Q: How does a binder grip a surface where greasy side chains lie among acidic ones, covering the former without leaving the charges unpartnered? The site is on TusB, a sulfurtransferase complex subunit from Motiliproteus, and the binder is a 75-residue minibinder.

Target: MVLHTVNSSPTQSRCLEDCLQLIRPPAVLLLIEDGVYGATTAHQALLDQLPDEISCTVLQPDVDARGLRPLLSERFDLVDDNGFVELTMKCDRVQSWY

Starting binder: SSFLAEFKATVLRVLRRRFAAGQVSDSNIKEIIENIMELFARGDEEIRRKAKSLYDRYRRGEISVEEFFRELESI

Backbone model:
Amino acid sequence: MVLHTVNSSPTQSRCLEDCLQLIRPPAVLLLIEDGVYGATTAHQALLDQLPDEISCTVLQPDVDARGLRPLLSERFDLVDDNGFVELTMKCDRVQSWY
Amino acid sequence: SSFLAEFKATVLRVLRRRFAAGQVSDSNIKEIIENIMELFARGDEEIRRKAKSLYDRYRRGEISVEEFFRELESI
């Protein structure tokens, strides 16, 4: 299982868009740092490209630091820092998009 | 290139920033460190030895959590 991380917003780079074109099951998407903006409903058209089989997660401390909780798409589950480590432990590879 | 290299470049970087800012709750810190030690246990014998030694020093109070993470990144 591959963990894909994205750390820049869709307005800063094409990283999330490129990830969505290449991500394949079994995989988990985790948005971190400024990448958490990609989990908001403001980017719903991009989120509609997500494969249904992919588990989508977003790092809670980064969401909270930016005040984004009320704006998150229901497609995404919040994970905390321990959850970040636990997701990494379940995967055999990490692909970073930055 | 290796799994530990990606872990350090992503996960450790984020966690070190969080710890430096005082943004990690005490209730999570022990579990986080124990899970990280499990990841380093996937390394070769030298990596496992260095990580274990560092963890033992942290547990004994010889180094702070910040020093633990800083030294862990260099393993």
């Amino acid at each position: 299982m591959v963990l894909h991380t994205v750390n820049s917003s869709p307005t800063q780079s094409r990283c999330l868009e490129d990830c969505l074109q290449l991500i394949r099951p079994p995989a988990v998407l985790l948005l971190i740092e400024d990448g958490v903006y990609g989990a908001t409903t403001a980017h719903q058209a991009l989120l509609d490209q997500l494969p249904d089989e992919i588990s989508c997660t977003v790092l809670q401390p980064d969401v909270d630091a930016r005040g984004l909780r009320p704006l998150l798409s229901e497609r995404f589950d919040l994970v905390d820092d321990n959850g970040f480590v636990e997701l990494t432990m379940k995967c055999d590879r990490v692909q970073s998009w930055y | 290139s290796s799994f530990l290299a990606e872990f350090k470049a992503t996960v450790l970087r984020v966690l070190r920033r969080r710890f430096a800012a005082g943004q990690v709750s005490d209730s999570n810190i022990k579990e986080i460190i124990e899970n990280i030690m499990e990841l380093f246990a996937r390394g070769d014998e030298e990596i496992r030895r260095k990580a274990k030694s560092l963890y033992d020093r942290y547990r004994r109070g010889e180094i702070s959590v910040e020093e633990f993470f800083r030294e862990l990144e260099s393993i």

A: Every structure and binding effect here is computed, and none is measured. The target offers nonpolar F84, V85, M89 and V94 alongside acidic E33, D62 and D81. The binder's first helix lays F3, V11 and V14 against the site and pairs R13, R17 and R18 with those acids. Its second helix covers target N82, V85 and M89. This starting design is the first baseline.

Q: With R18K, E31S and E38L, would the binder hold the target more firmly?

A: No, far less firmly, by prediction. Binder R18 bridges target D62 and D81, E31 hydrogen-bonds to target N82, and E38 rests on target M89. Lysine keeps the charge but lacks arginine's broad hydrogen-bonding head, which might matter. With three changes and no reliable pose, the cause stays open.

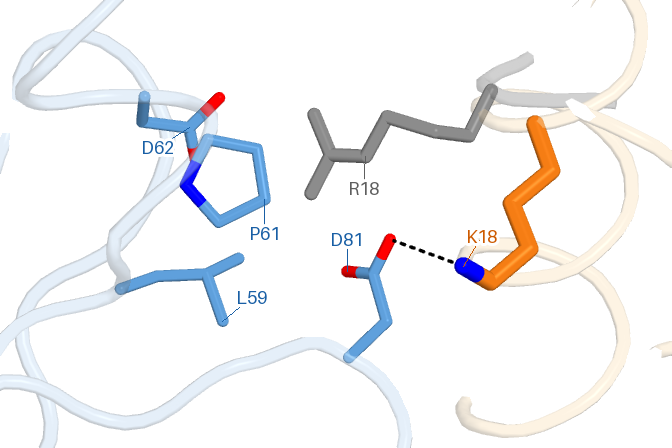
R18K near target P61, D62 and D81, with the old side chain gray, the new one orange and target residues blue. The close-ups each come from a single predicted structure, whose polar contacts are dashed; some don't hold up in repeat predictions, and the text doesn't count them.

Q: Do T10G, R18Y and I32T weaken binding?

A: Yes, the predicted loss is large, and the binder finds no convincing placement. Glycine removes the hydroxyl that bonds to target S96, tyrosine cannot form R18's salt bridges, and threonine offers less surface to target D81 and N82. Any of these could contribute.

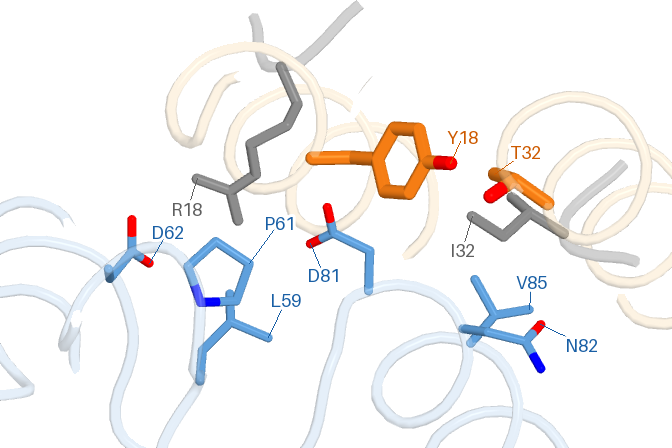
R18Y and I32T, laid onto the earlier design's pose, near target D62, D81 and N82.

Q: Does F7L hurt binding?

A: Yes, it is predicted to hurt. Either side chain only grazes target T88, but with leucine, binder F3 loses target D92 and R93, and V14 loses target E33. The ring may help seat the first helix.

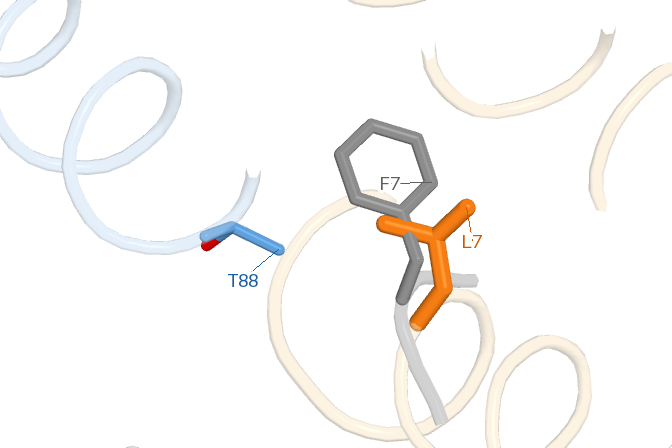
F7L beside target T88.

Q: Any binding benefit from R13K, L15M and E38K?

A: None, they are a large predicted liability. They alter the salt bridge to target E33 and the packing on target D81 and M89. The first two look chemically mild, but the model gives no trustworthy pose to show what goes amiss.

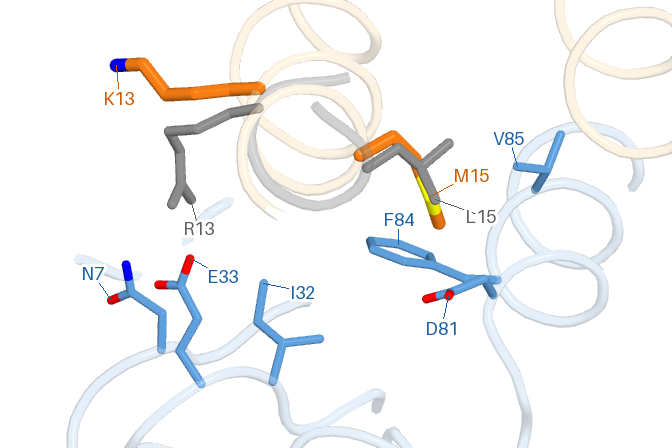
L15M and R13K near target E33, D81 and F84.

Q: Is the V24I design an improvement over the baseline?

A: Yes, a predicted improvement. Valine in this binder loop hardly reaches target D81, whereas isoleucine packs against it. The extra carbon plausibly closes a small gap. V24I joins the baseline.

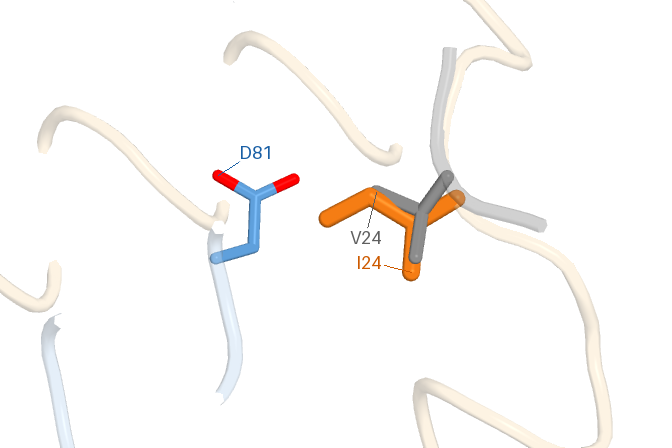
V24I beside target D81.

Q: What's the binding verdict on V14F?

A: Unfavorable, with weaker binding expected. Valine touches target F84, and the ring adds target I32, E33 and L59. However, binder F3 and E6 lose their packing on target V94, and E6 trades its hydrogen bond to target S96 for one to the V94 backbone. In this setting, the local gain may be paid for farther along the helix.

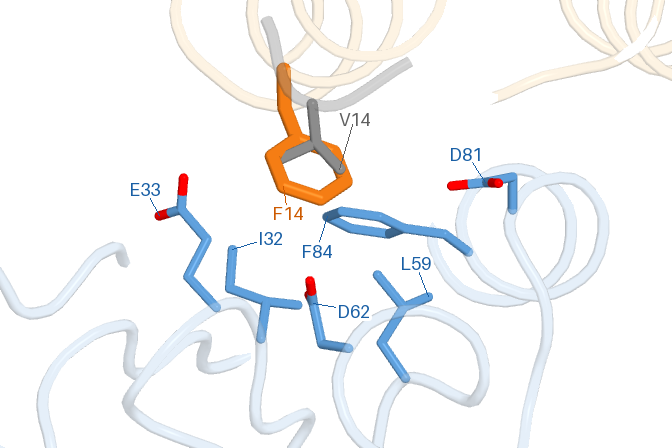
V14F among target I32, E33, L59 and F84.

Q: Would T10I give a firmer hold?

A: No, a looser one in the model. Threonine touches target T5 and hydrogen-bonds to target S96, while isoleucine packs on target F84 and S96 without that bond. Binder E6 also loses its bond to S96. Binder F7 and V11 gain contact with target T88, but apparently that does not compensate here.

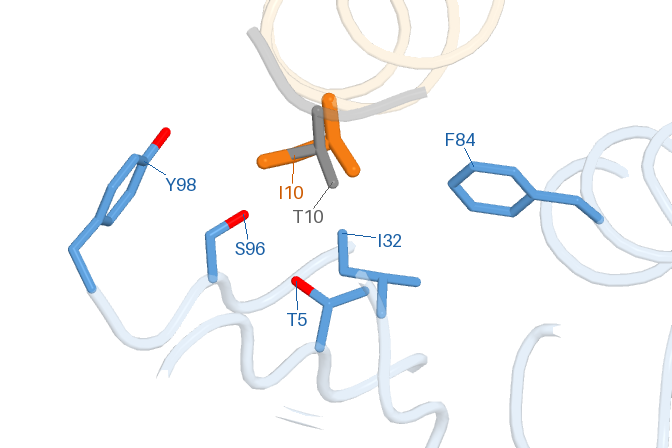
T10I near target T5, F84 and S96.

Q: Do T10V, R13K and L15E weaken binding?

A: Yes, severely, by prediction, and the binder adopts a different pose. V10 now lies on target F84 and V85, and K13 still pairs with target E33. E15 has no lasting contact where leucine covered target D81. Repulsion between the two acids is a plausible factor, though it is not isolated.

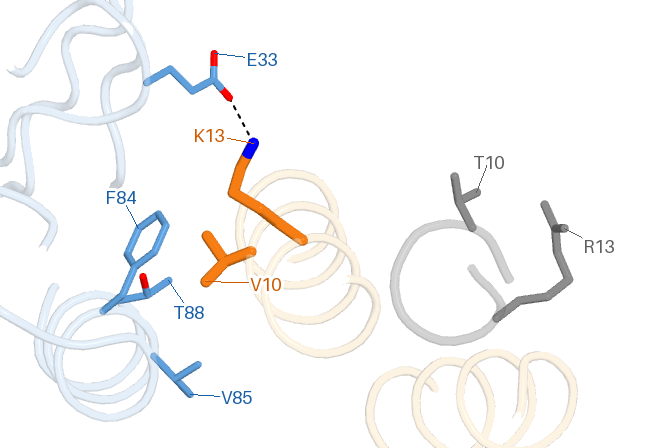
T10V and R13K near target E33, F84 and V85, with the old binder laid onto the new pose.

Q: Do V11A, R13M and L39F hurt binding?

A: Yes, the computed damage is large. Position 11 moves from target F84 to T88, methionine forfeits the salt bridge to target E33, and F39 keeps target M89 but loses T88. The pose slides, and binder F3 leaves target T88 and V94. Shrinking one nonpolar side chain while enlarging another may upset how the helices sit.

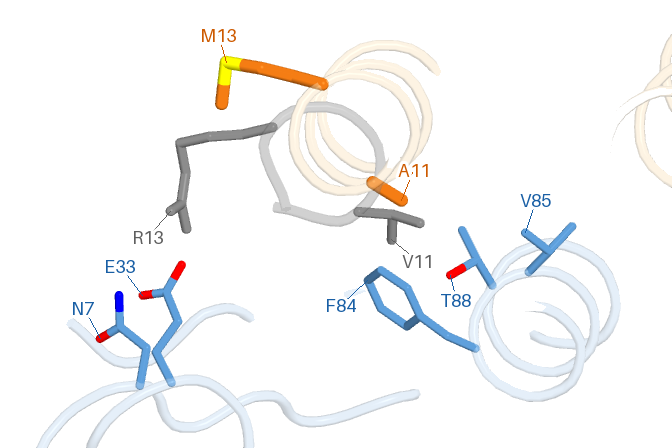
V11A and R13M near target E33, F84 and T88.

Q: Any binding benefit from L39V?

A: Yes, a predicted benefit. Valine keeps target M89 and gives up T88, which binder F7 now packs against. Binder E31 also moves away from the like-charged target E86, though binder I32 loses target D81. The shorter side chain may let the first helix settle closer. L39V is carried forward with V24I.

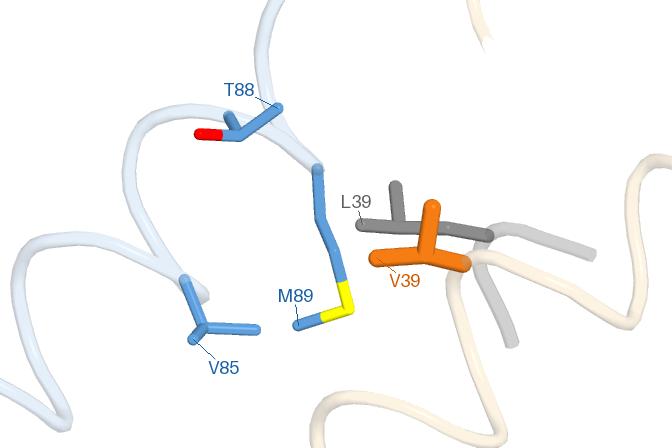
L39V near target V85, T88 and M89.

Q: Is the design with N28Q, M37A and L72M an improvement over the baseline?

A: Yes, the predictions favor it. None of these positions, in the second and fourth helices, touches the target consistently before or after. Binder I32 regains target D81, while E31 returns near target E86. The contacts do not really explain the gain. All three enter the baseline.

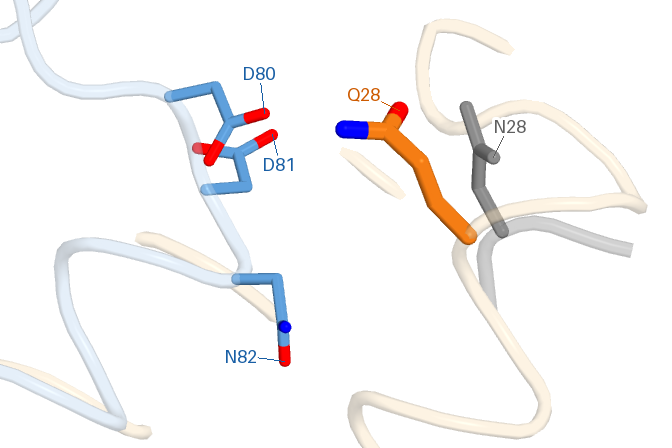
N28Q with target D80, D81 and N82.

Q: What's the binding verdict on F3Q, E31Q and V39L?

A: Unfavorable, with much weaker predicted binding. F3's ring spans target T88, D92, R93 and V94, whereas glutamine makes only a hydrogen bond to the D92 backbone. Q31 sheds the charge near target E86 but also loses the bond to target N82. V39L reverses an earlier gain, and binder F7 leaves target V85. The lost ring is a reasonable suspect, but all three may contribute.

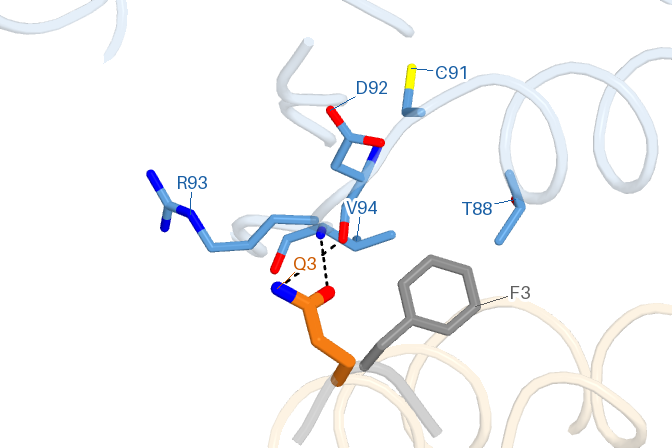
F3Q near target T88, D92, R93 and V94.

Q: With L15R, would the binder hold on more firmly?

A: No, it is predicted to hold far less firmly, with no dependable pose. Leucine packs on target D81, so a positive charge might seem a natural partner. Yet binder R18 already pairs with that acid, and position 15 may need compact nonpolar bulk instead.

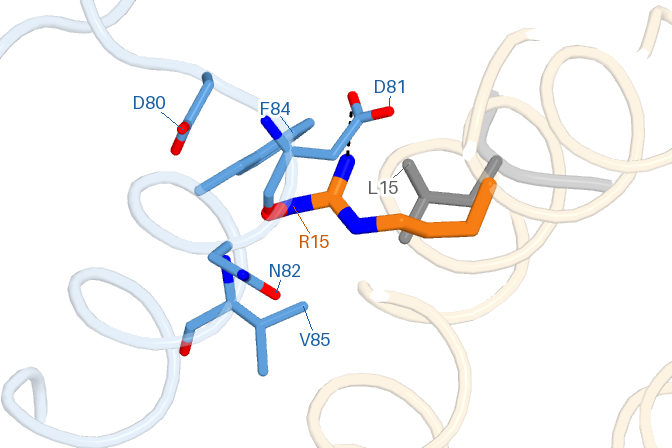
L15R near target D81, F84 and V85.

Q: Do T10I, V14F and E38K weaken binding?

A: No, they strengthen it in the model. I10 packs on target V94 and S96, F14 spreads over target I32, E33, L59 and F84, and K38 only brushes target M89. Binder E6 exchanges its bond to target S96 for a salt bridge with target R93 and a bond to the V94 backbone. The salt bridges from binder R13 to target E33 and from R18 to target D62 disappear.

T10I and V14F each weakened predicted binding alone, so they may suit a shared seating of the helix. E38K and the intervening baseline changes could also matter. All three are kept.

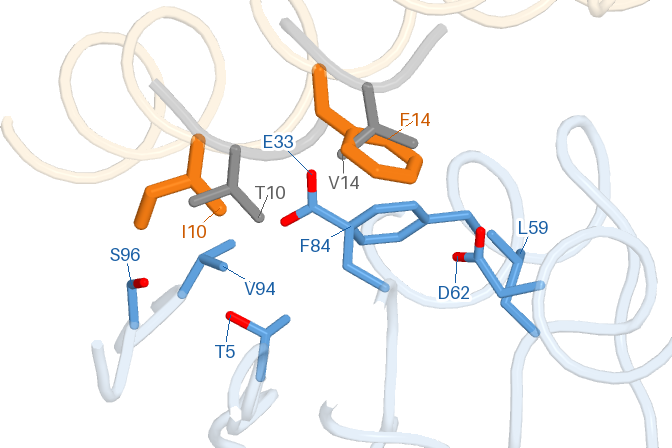
V14F and T10I near target L59, F84, V94 and S96.

Q: Does R18N hurt binding?

A: Yes, greatly, by prediction. Arginine packs on target P61 and forms a salt bridge with target D81, while the shorter, neutral asparagine manages only a hydrogen bond to D81. Binder E6 also loses its links to target R93 and the V94 backbone. Both reach and charge probably count here.

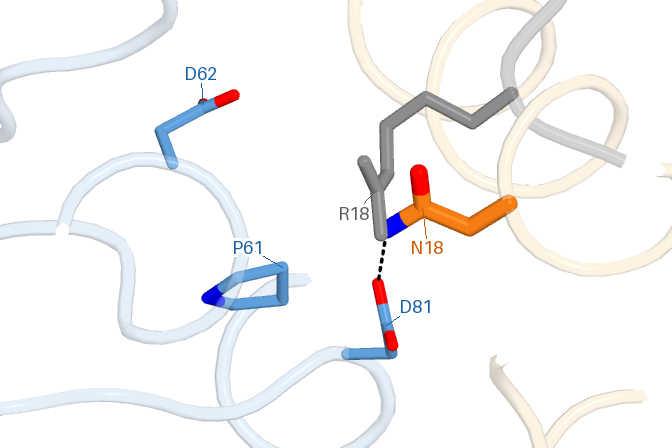
R18N near target P61, D62 and D81.

Q: Any binding benefit from L15Y, V39S and R42K?

A: None, the predicted cost is large. Tyrosine adds hydrogen bonds to target D81 and packing on target F84, and serine still touches target M89. But lysine loses R42's bond to the backbone of target C91, and binder F3 comes off target T88, D92 and R93. The losses at that end of the site seem to outweigh the new bonds.

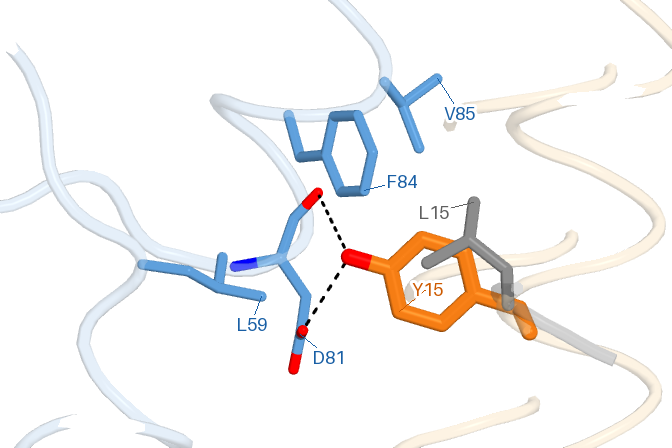
L15Y near target D81, F84 and V85.

Q: Is the I10L design an improvement over the baseline?

A: No, it is a predicted step backward. Leucine packs on target T5 and F84 instead of V94 and S96. Binder F3 loses target R93 and V94, and E6 loses its packing on R93. The two isomers are equal in size, so the position of the branch likely matters.

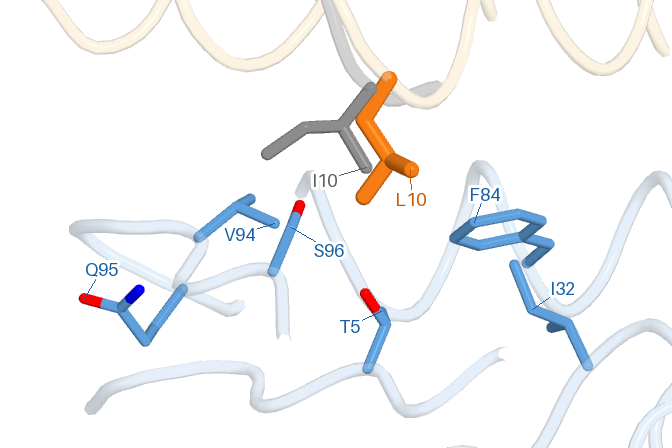
I10L near target T5, F84, V94 and S96.

Q: What's the binding verdict on I24M?

A: Unfavorable, with weaker computed binding. Methionine still packs on target D81, but binder F3 loses target R93 and V94, and F7 loses target V85. Isoleucine may combine more reach than valine with more rigidity than methionine, although the local contact does not explain these distant losses.

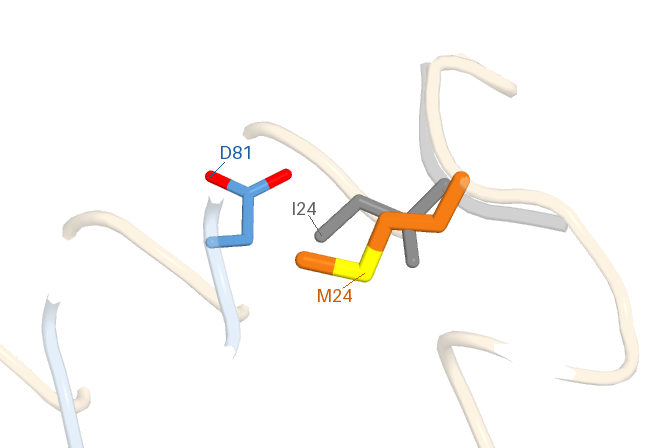
I24M beside target D81.

Q: Would I10A, I32K and R42T give a firmer hold?

A: No, a far weaker one is predicted, and no credible pose emerges. Alanine offers less to target V94 and S96, lysine puts a charge where binder I32 packs on target D81 and N82, and threonine is probably too short to reach target C91. Their effects cannot be separated.

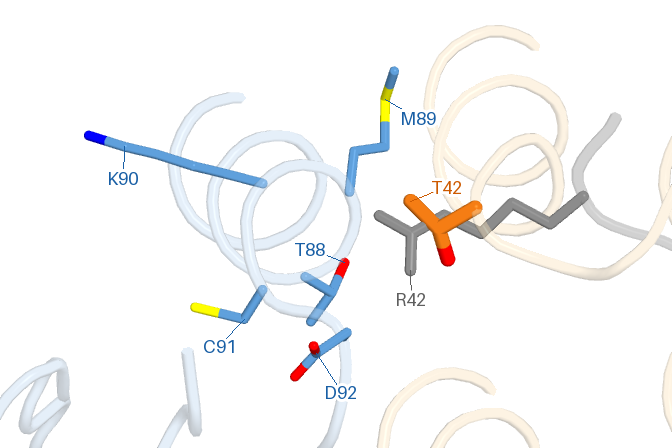
R42T near target M89, C91 and D92.

Q: Which design comes out best overall?

A: The baseline carrying T10I, V14F, V24I, N28Q, M37A, E38K, L39V and L72M. Its predicted binding is far better than the starting design's, and its interface is modelled with confidence.

Final binder: SSFLAEFKAIVLRFLRRRFAAGQISDSQIKEIIENIAKVFARGDEEIRRKAKSLYDRYRRGEISVEEFFREMESI

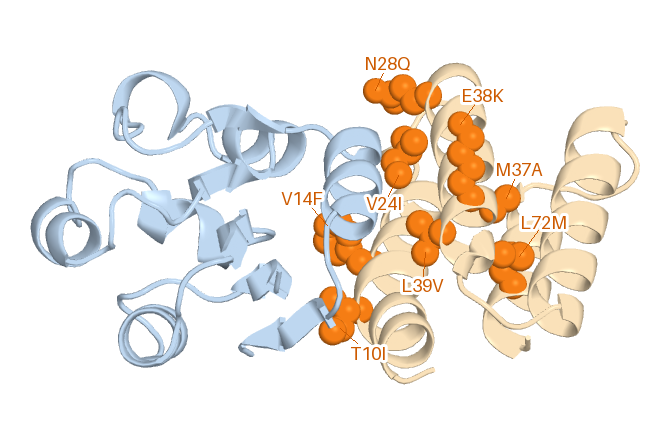
The final complex, with the target pale blue, the binder pale orange and side chains that differ from the start as orange spheres.

Q: What does this target want from a binder?

A: The predictions favor a well-seated nonpolar face with polar anchors around it. On the first helix, binder F3 covers target T88 and D92 through V94, F7 lies on target V85 and T88, and V11 meets target F84. I10 and F14 extend that face, but are favored only in combination, in a design that also has K38.

Around target D81, the favored arrangement is one arginine, binder R18, with L15, I24 and I32 supplying nonpolar packing. Binder V39 suits target M89 better than leucine does. The other polar anchors in the final model are binder E6 to target R93, R17 to target E33, E31 and N35 to target N82, and R42 to the backbone of target C91, though none is tested alone.

The predictions argue against shortening or neutralizing R18, putting a charge at position 15, trading F7 for leucine, or replacing I10 with leucine or I24 with methionine. Above all, they disfavor new local contacts that come at the price of F3's packing at the end of the first helix.